Mutating a nanobody against a bacterial DUF427 protein

The target is a DUF427 domain-containing protein from bacteria: MPRAIWNGRVIAESDDTVVVEGNHYFPRDAVRSEYLRASEKHTICVWKGRASYFSLQAEDERAEDAAWFYPKPFRPAARIGGRVAFGSGITIGE

The starting nanobody, numbered sequentially along its chain: QVQLVESGGGLVQVGGSLRLSCVVSGSYSSVYIIGWYRQAPGKRREMVADIVSDGYINYAGSVKGRFTISRDNAKKTSYLQMNNVKPEDTGVYYCRLATRDDYWGQGTQVTVSS

The predicted pose of the binder on its target:
């Protein structure tokens, strides 16, 4: 079962992830929302669409823009719509 | 500073409906997550529903299809419409605003009775 681990914390866990370009995309409700903070960051991928970002926060520990999702993905990426992926500093254990 | 004031809690019969409101005052970023959490006695506080400022809505599986979260941006208010309530919905409901910082309301009690 894929788990996203950040500083020893399991921040997401699901058997229902989608892997795209080496990133595990977790169902949004599998993510521990208490760790999420809003971010202004957006990026544009030519085939996935516009990504929105979250930062991670727990007590005094913070990872800026360490999570992203595609709320309105382009059609080729429809499978990852609304799912959350994690970047550097987050380890995926299986 | 930022303050969250919840209202609308109370006693509701199984299968009934209740609407919670959260008014956010003060100055905060236009980039935020607004949402509702709940806590039953002896249990961890859990997410019920939230809205990202760009409009994306998320629900806990246990409430999907029964609860509806919404917001009125002009009034800086979030609503949680609770329909077809069950005994397990009993708890203290907290409004949460997450910008770069994390803000919580005082909580409002919802009690589901038969």
């Amino acid at each position: 079962m894929p788990r996203a681990i950040w500083n020893g914390r399991v921040i997401a866990e699901s058997d229902d992830t989608v892997v795209v370009e080496g990133n595990h995309y977790f169902p949004r409700d599998a993510v521990r929302s208490e760790y999420l903070r809003a971010s202004e960051k957006h990026t544009i991928c030519v085939w996935k669409g516009r990504a929105s970002y979250f930062s991670l926060q727990a007590e005094d520990e913070r990872a800026e823009d360490a999570a992203w999702f595609y709320p309105k993905p382009f059609r080729p990426a429809a499978r990852i719509g609304g799912r959350v992926a994690f970047g550097s500093g987050i380890t995926i254990g299986e | 500073q930022v303050q969250l004031v919840e209202s609308g809690g109370g006693l509701v019969q199984v299968g009934g409906s209740l609407r919670l409101s959260c008014v956010v005052s003060g100055s905060y970023s236009s980039v935020y997550i607004i949402g509702w959490y709940r806590q039953a006695p002896g249990k961890r506080r859990e997410m019920v529903a939230d809205i990202v400022s760009d409009g994306y809505i998320n629900y806990a599986g246990s409430v999907k299809g029964r609860f509806t979260i919404s917001r009125d941006n002009a009034k800086k208010t979030s609503y949680l419409q609770m329909n077809n309530v069950k005994p397990e919905d009993t708890g203290v409901y907290y409004c949460r605003l997450a910008t770069r910082d994390d803000y919580w309301g005082q909580g409002t009690q919802v009690t589901v009775s038969s």

Nothing here is measured in a lab: every structure is computed, and each effect is judged from the predicted interface.

The first mutant changes Y to K at position 32, in the nanobody's CDR1, and predicted binding is unchanged. Tyrosine and lysine both only graze the target's A38, so the aromatic ring seems to have little to do here. The nanobody's M47 picks up a contact with the target's D29, to no clear effect. The starting design remains the running best.

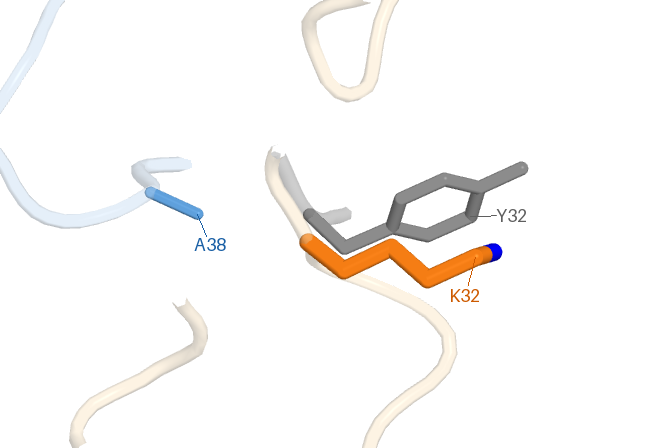
Y to K at position 32 beside the target's A38, with the old side chain gray, the new one orange and target residues blue. Dashes in these pictures mark polar contacts in a single prediction; a bond that most other predictions lack is treated as absent in the text.

R to Y at position 100, in CDR3, is predicted to strengthen binding. The arginine forms a salt bridge with the target's E64, but it also lies against the target's R62, putting like charges together. Tyrosine gives up the salt bridge, still packs against R62 and adds a backbone hydrogen bond to it. An uncharged ring is a good partner for arginine, and removing the repulsion probably outweighs the lost ion pair. This mutant becomes the running best.

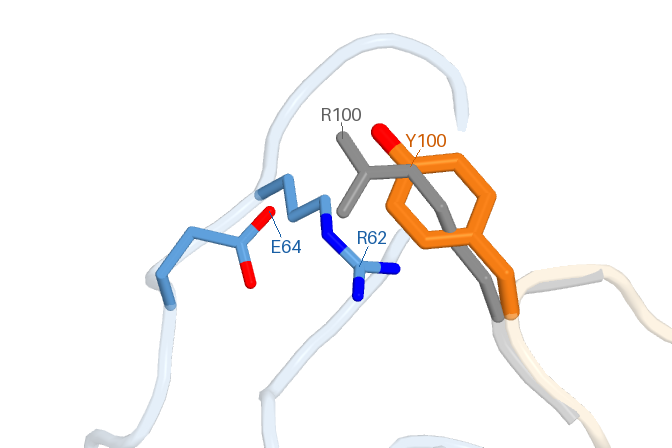
R to Y at position 100, with the target's R62 and E64.

With A to M at position 98, also in CDR3, the modelled interface deteriorates sharply. Alanine only brushes the target's L36, R37 and A38, whereas methionine presses on L36 and R37 and reaches F54. That comes at a cost to CDR1, where V31 loses the target's S39 and I33 loses A38. The framework shifts too, with Y37 replacing M47 against the target's S33. The long side chain may be disturbing the fit around it, and A98 stays.

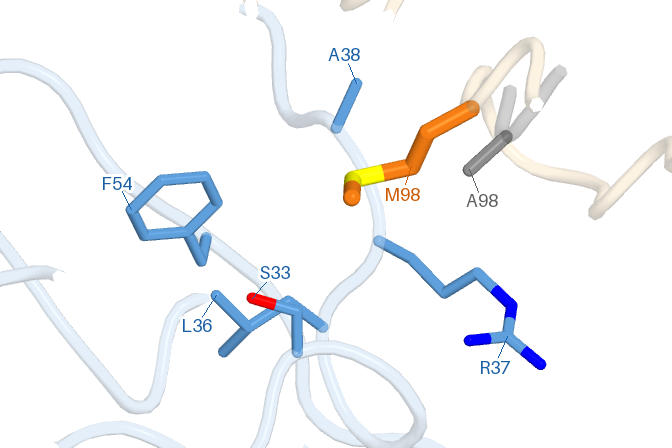
A to M at position 98, with the target's S33, L36, R37, A38 and F54.

Changing I to T at position 33, in CDR1, greatly reduces predicted binding. Isoleucine rests on a largely hydrophobic patch made by the target's L36, R37, A38 and F54. The threonine mutant cannot be placed on the target with any confidence, so it has no reliable contacts to compare. This design may depend on the isoleucine to settle into position, and the mutation is set aside.

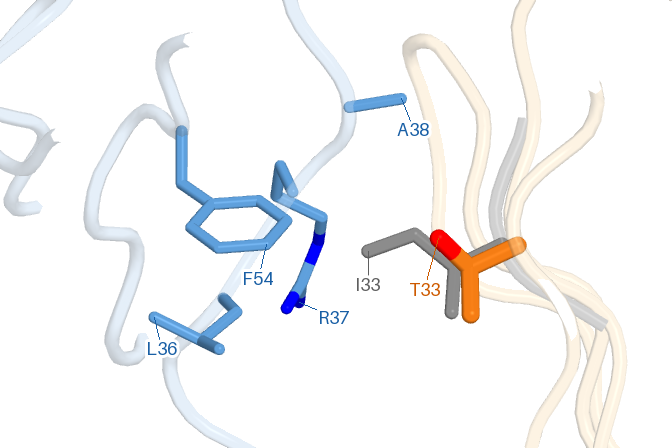
I to T at position 33, laid onto the earlier design's pose, with the target's L36, R37, A38 and F54.

Y to R at position 32 is predicted to weaken binding. Like tyrosine and lysine, arginine makes only glancing contact with the target's A38, and elsewhere the nanobody's Y37 gains a contact with the target's S33. These contacts do not explain the decline. Positive charge alone is an unconvincing reason, since lysine is tolerated. The running best keeps Y32.

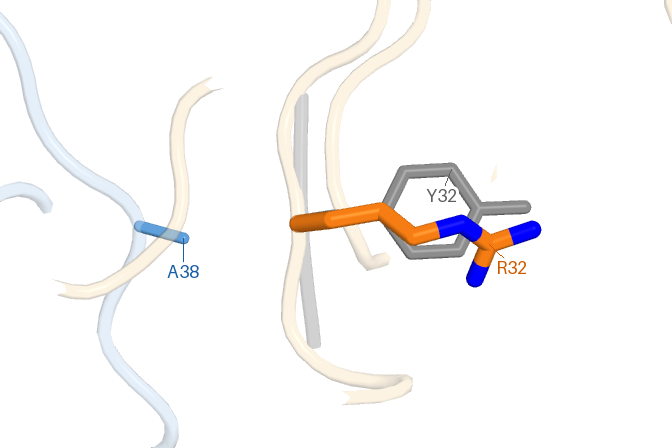
Y to R at position 32, beside the target's A38.

The next mutant has N to W at position 58, in CDR2, and the modelled interface improves. Asparagine packs only against the target's R28. Tryptophan keeps that contact, extends to the target's F54 and F69, and forms a hydrogen bond to the backbone of G82. Its chemistry suits the spot, with a broad ring for the arginine and phenylalanines and an NH that can donate to a carbonyl.

The surroundings adjust as well. In the framework, Y37 comes to rest on the target's S33, while M47 moves from S33 to R28 and D29. In CDR3, R96 lets go of the target's E34. The running best now carries both W58 and Y100.

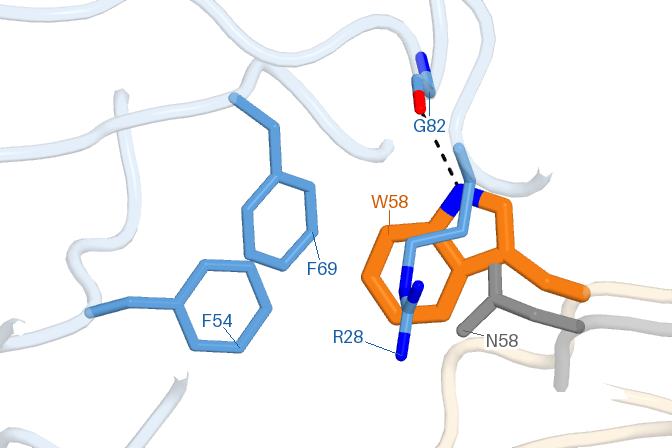
N to W at position 58, with the target's R28, F54, F69 and G82.

S to D at position 53, in CDR2, is neutral in the prediction. Neither side chain stays in contact with the target, so the added negative charge has no evident partner to attract or repel. S53 is retained.

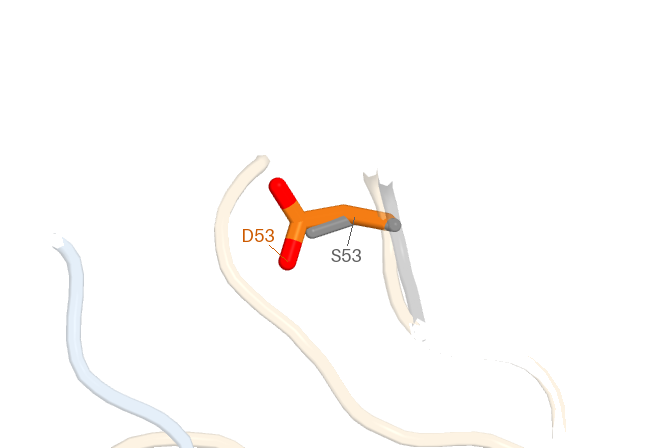
S to D at position 53, where no target residue is close enough to be drawn.

G to D at position 55, in the same loop, is predicted to be deleterious. This position also has no lasting contact with the target, before or after, although the nanobody's V31 slips off the target's A38. Glycine can adopt backbone angles that are harder for other residues, so the cost may lie in the shape of CDR2. The contacts cannot confirm that, and the mutation is dropped.

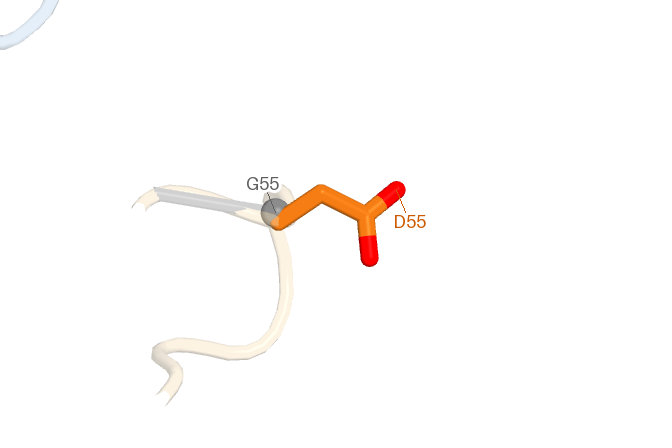
G to D at position 55, with no target residue near enough to show.

Predicted binding falls steeply with Y to S at position 56, also in CDR2. Tyrosine lies across the target's F69, P71 and G82, a surface well suited to a flat ring. Serine scarcely reaches F69 and P71 and loses G82. The nanobody's W58 now packs against G82, and its R96 moves away from the like-charged R28 of the target, but neither appears to make up for the missing ring. Y56 stays.

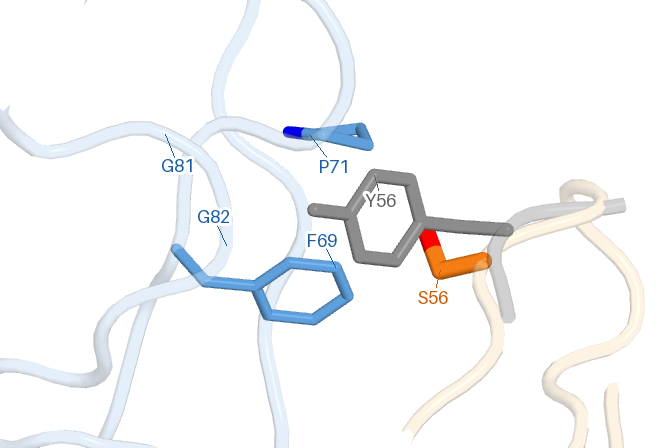
Y to S at position 56, with the target's F69, P71, G81 and G82.

I to V at position 33 leaves predicted binding about where it is. The shorter valine loses the target's L36 and R37 and only skims A38 and F54. Nearby, the nanobody's V31 loses A38 and its V52 loses the target's F54. That so much packing can go suggests that the current design does not rely on a full-sized side chain here. With no gain, the running best is unchanged.

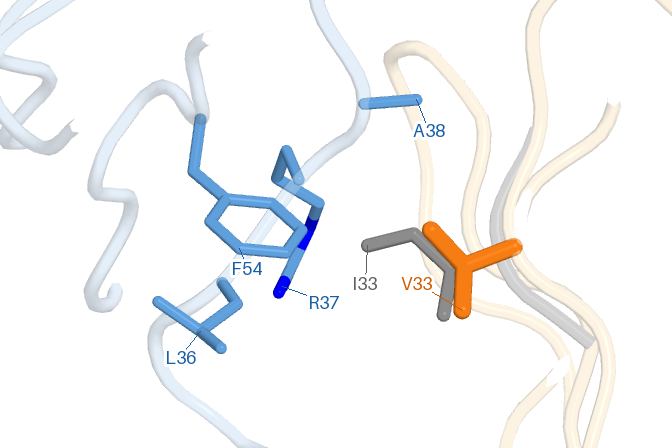
I to V at position 33, with the target's L36, R37, A38 and F54.

Y to L at position 56 is predicted to weaken binding severely. Leucine does pack against the target's F69 and P71, but it misses G82, which again falls to the nanobody's W58. In CDR1, V31 also loses the target's A38. Being hydrophobic seems insufficient here, and the reach and flat shape of tyrosine probably matter. The mutant is discarded.

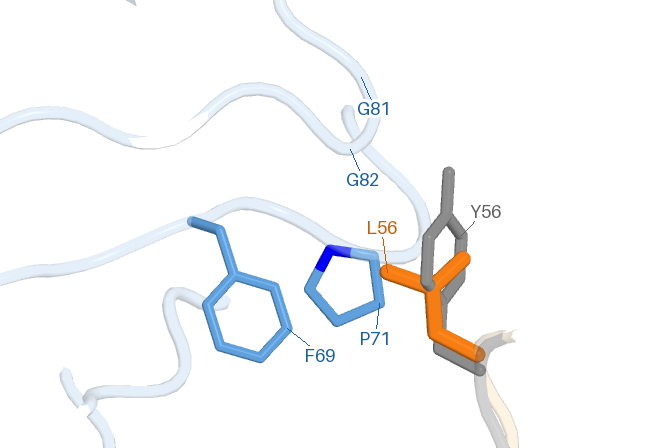
Y to L at position 56, with the target's F69, P71, G81 and G82.

For D to E at position 102, in CDR3, the model shows no real change. Both acids pack against the target's R37 and form a salt bridge with it, so the extra length seems easy to accommodate. The nanobody's R96 is no longer near the target's R28, without evident benefit. D102 remains.

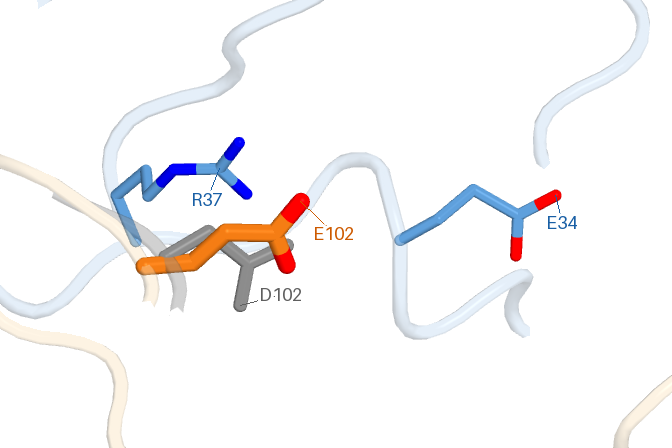
D to E at position 102, with the target's E34 and R37.

W to L at position 58 reduces predicted binding. Leucine keeps contact with the target's R28 and F69, but it loses F54 and cannot donate a hydrogen bond to G82. The effects spread: the nanobody's Y56 leaves F69 and G82 and meets the target's K72, and Y100 loses its backbone hydrogen bond to the target's R62. New contacts from the nanobody's D54 to the target's H42, and from its A60 to D29, do not compensate. Tryptophan appears to steady the wider interface, and it is kept.

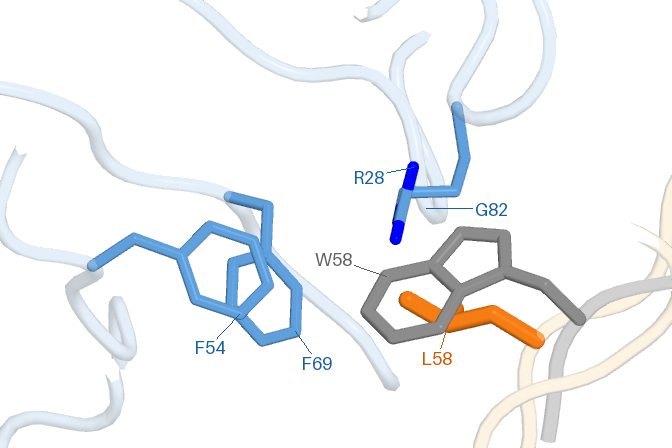
W to L at position 58, with the target's R28, F54, F69 and G82.

The modelled interface deteriorates with Y to T at position 56. Threonine packs against the target's F69 and P71 and leaves G82 to the nanobody's W58, much as leucine does. The contacts do not make clear why it costs less than leucine. Serine, leucine and threonine all lack the ring and all fail to reach G82, which points to the value of keeping Y56.

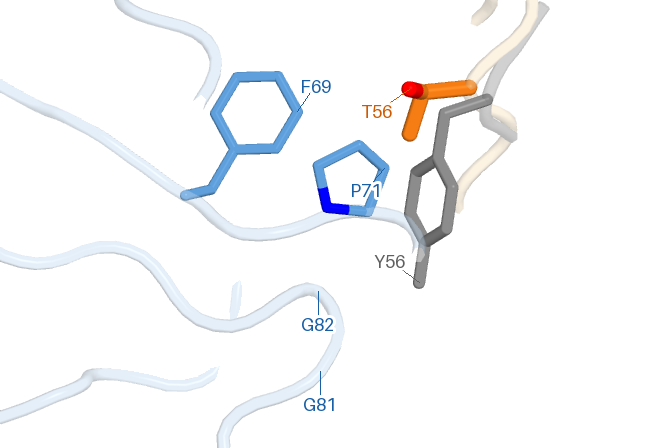
Y to T at position 56, with the target's F69, P71, G81 and G82.

V to T at position 31, in CDR1, is predicted to be neutral. Valine lies along the target's A38, S39 and E40, while the similarly shaped threonine packs only against E40. The nanobody's I33 also loses the target's R37. This fairly polar stretch of loop seems to accept either side chain, and V31 stays.

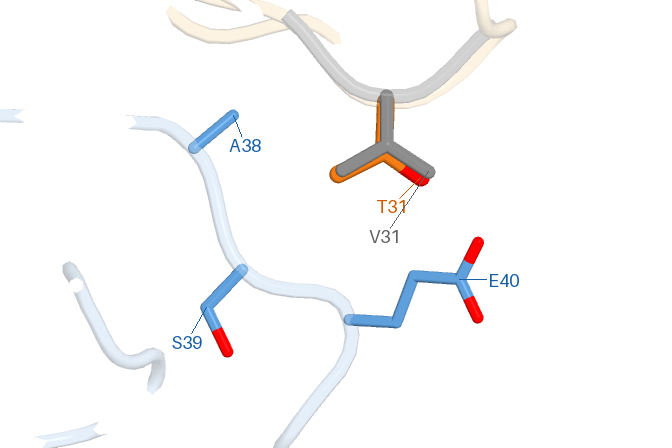
V to T at position 31, with the target's A38, S39 and E40.

Predicted binding also holds steady with D to N at position 102. Asparagine still packs against the target's R37, but without a charge it forms no salt bridge. The ion pair therefore seems to contribute little, as is common when the partners would be just as comfortable in water. The running best keeps its aspartate.

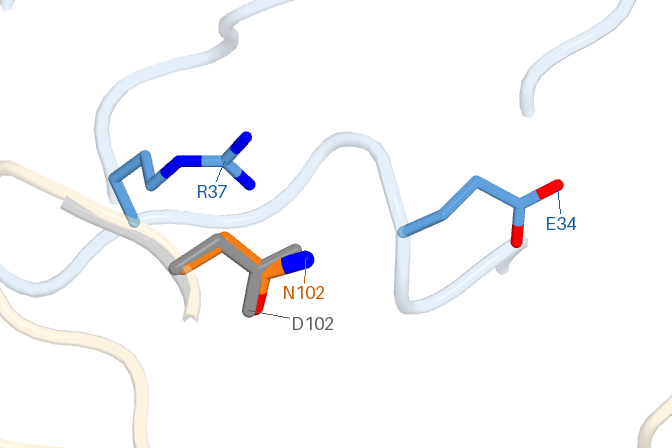
D to N at position 102, with the target's E34 and R37.

A to I at position 98 makes no appreciable difference to predicted binding. Alanine just grazes the target's L36 and A38, and isoleucine packs against R37. In exchange, the nanobody's V31 loses A38 and S39, and its I33 loses R37. Size alone cannot explain the earlier result with methionine, whose longer reach toward the target's F54 may be the trouble. A98 is retained.

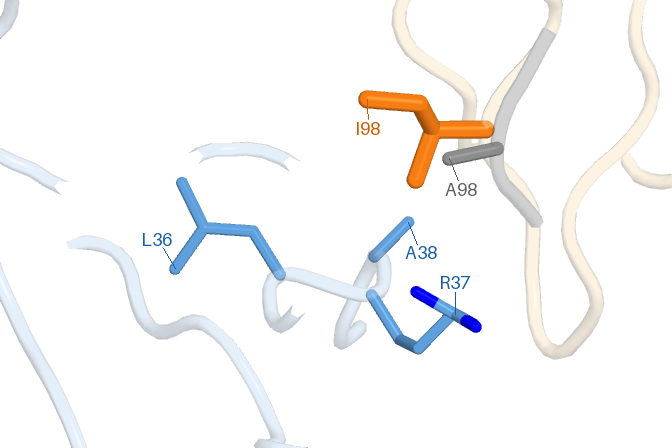
A to I at position 98, with the target's L36, R37 and A38.

D to H at position 54, in CDR2, comes out neutral in the model. In the running best, the aspartate has only slight contact with the target's H42 and S52. Histidine forms a hydrogen bond to that serine and packs against the target's F69 and P71. The extra contacts bring no predicted gain, perhaps because the nanobody's Y56 already covers those residues. The mutation is not carried forward.

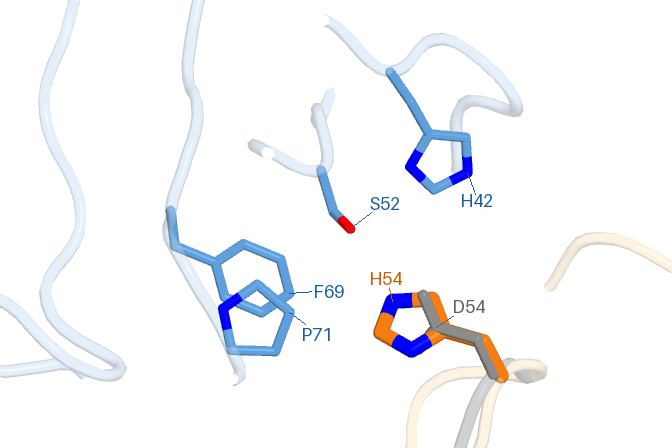
D to H at position 54, with the target's H42, S52, F69 and P71.

I to T at position 33 comes up again, now with W58 present, and is predicted to strengthen binding. Threonine gives up the target's L36 and R37 and only brushes A38 and F54, while the nanobody's V52 also loses the target's F54. These losses do not explain the gain, especially as valine sheds similar contacts and is neutral.

This mutant differs from the earlier threonine mutant only in having tryptophan at position 58. Plausibly W58, which also packs against the target's F54, holds the nanobody in place well enough that isoleucine is no longer needed. The mutant becomes the running best.

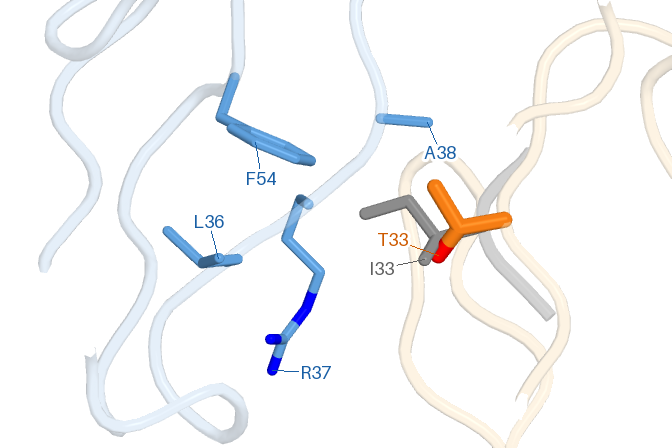
I to T at position 33 in the W58 design, with the target's L36, R37, A38 and F54.

The best design overall combines I to T at position 33, N to W at position 58 and R to Y at position 100. Its predicted binding is greatly improved over the start, and its interface is modelled with confidence.

Its sequence is: QVQLVESGGGLVQVGGSLRLSCVVSGSYSSVYTIGWYRQAPGKRREMVADIVSDGYIWYAGSVKGRFTISRDNAKKTSYLQMNNVKPEDTGVYYCRLATYDDYWGQGTQVTVSS

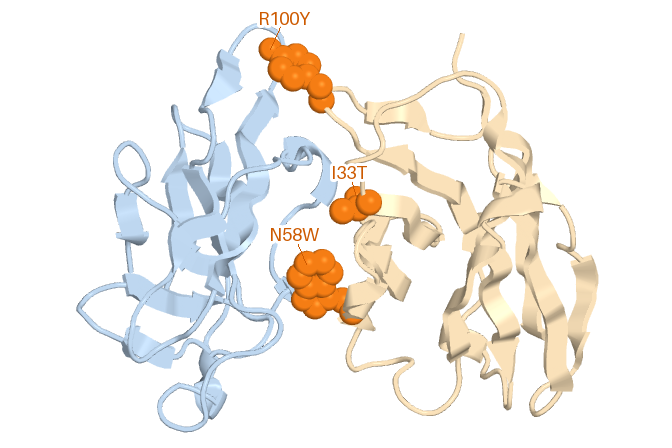
The whole final complex, with the target pale blue, the nanobody pale orange and the side chains that differ from the start as orange spheres.

Against this target, the predictions favor aromatic side chains at three nanobody positions. Tryptophan at 58 spans the target's R28, F54 and F69 and hydrogen bonds to the backbone of G82. Tyrosine at 56 covers the target's F69, P71 and G82. At 100, uncharged tyrosine is preferred to arginine beside the target's R62, even at the price of a salt bridge.

Other modelled contacts support these, although no mutant tests them directly. The nanobody's D50 forms a salt bridge with the target's R28, its Y37 hydrogen bonds to the same arginine, and its M47 packs against R28 and D29. In CDR3, R96 hydrogen bonds to the backbone of the target's S33 and L36, and T99 pairs backbone to backbone with A38.

The predictions are more permissive at nanobody position 31, which takes valine or threonine, and at 102, which takes aspartate, glutamate or asparagine. They favor threonine at 33, but only with W58 in place. They argue against methionine at 98, arginine at 32 and aspartate in place of G55, and above all against trading the rings at 56 and 58 for smaller side chains.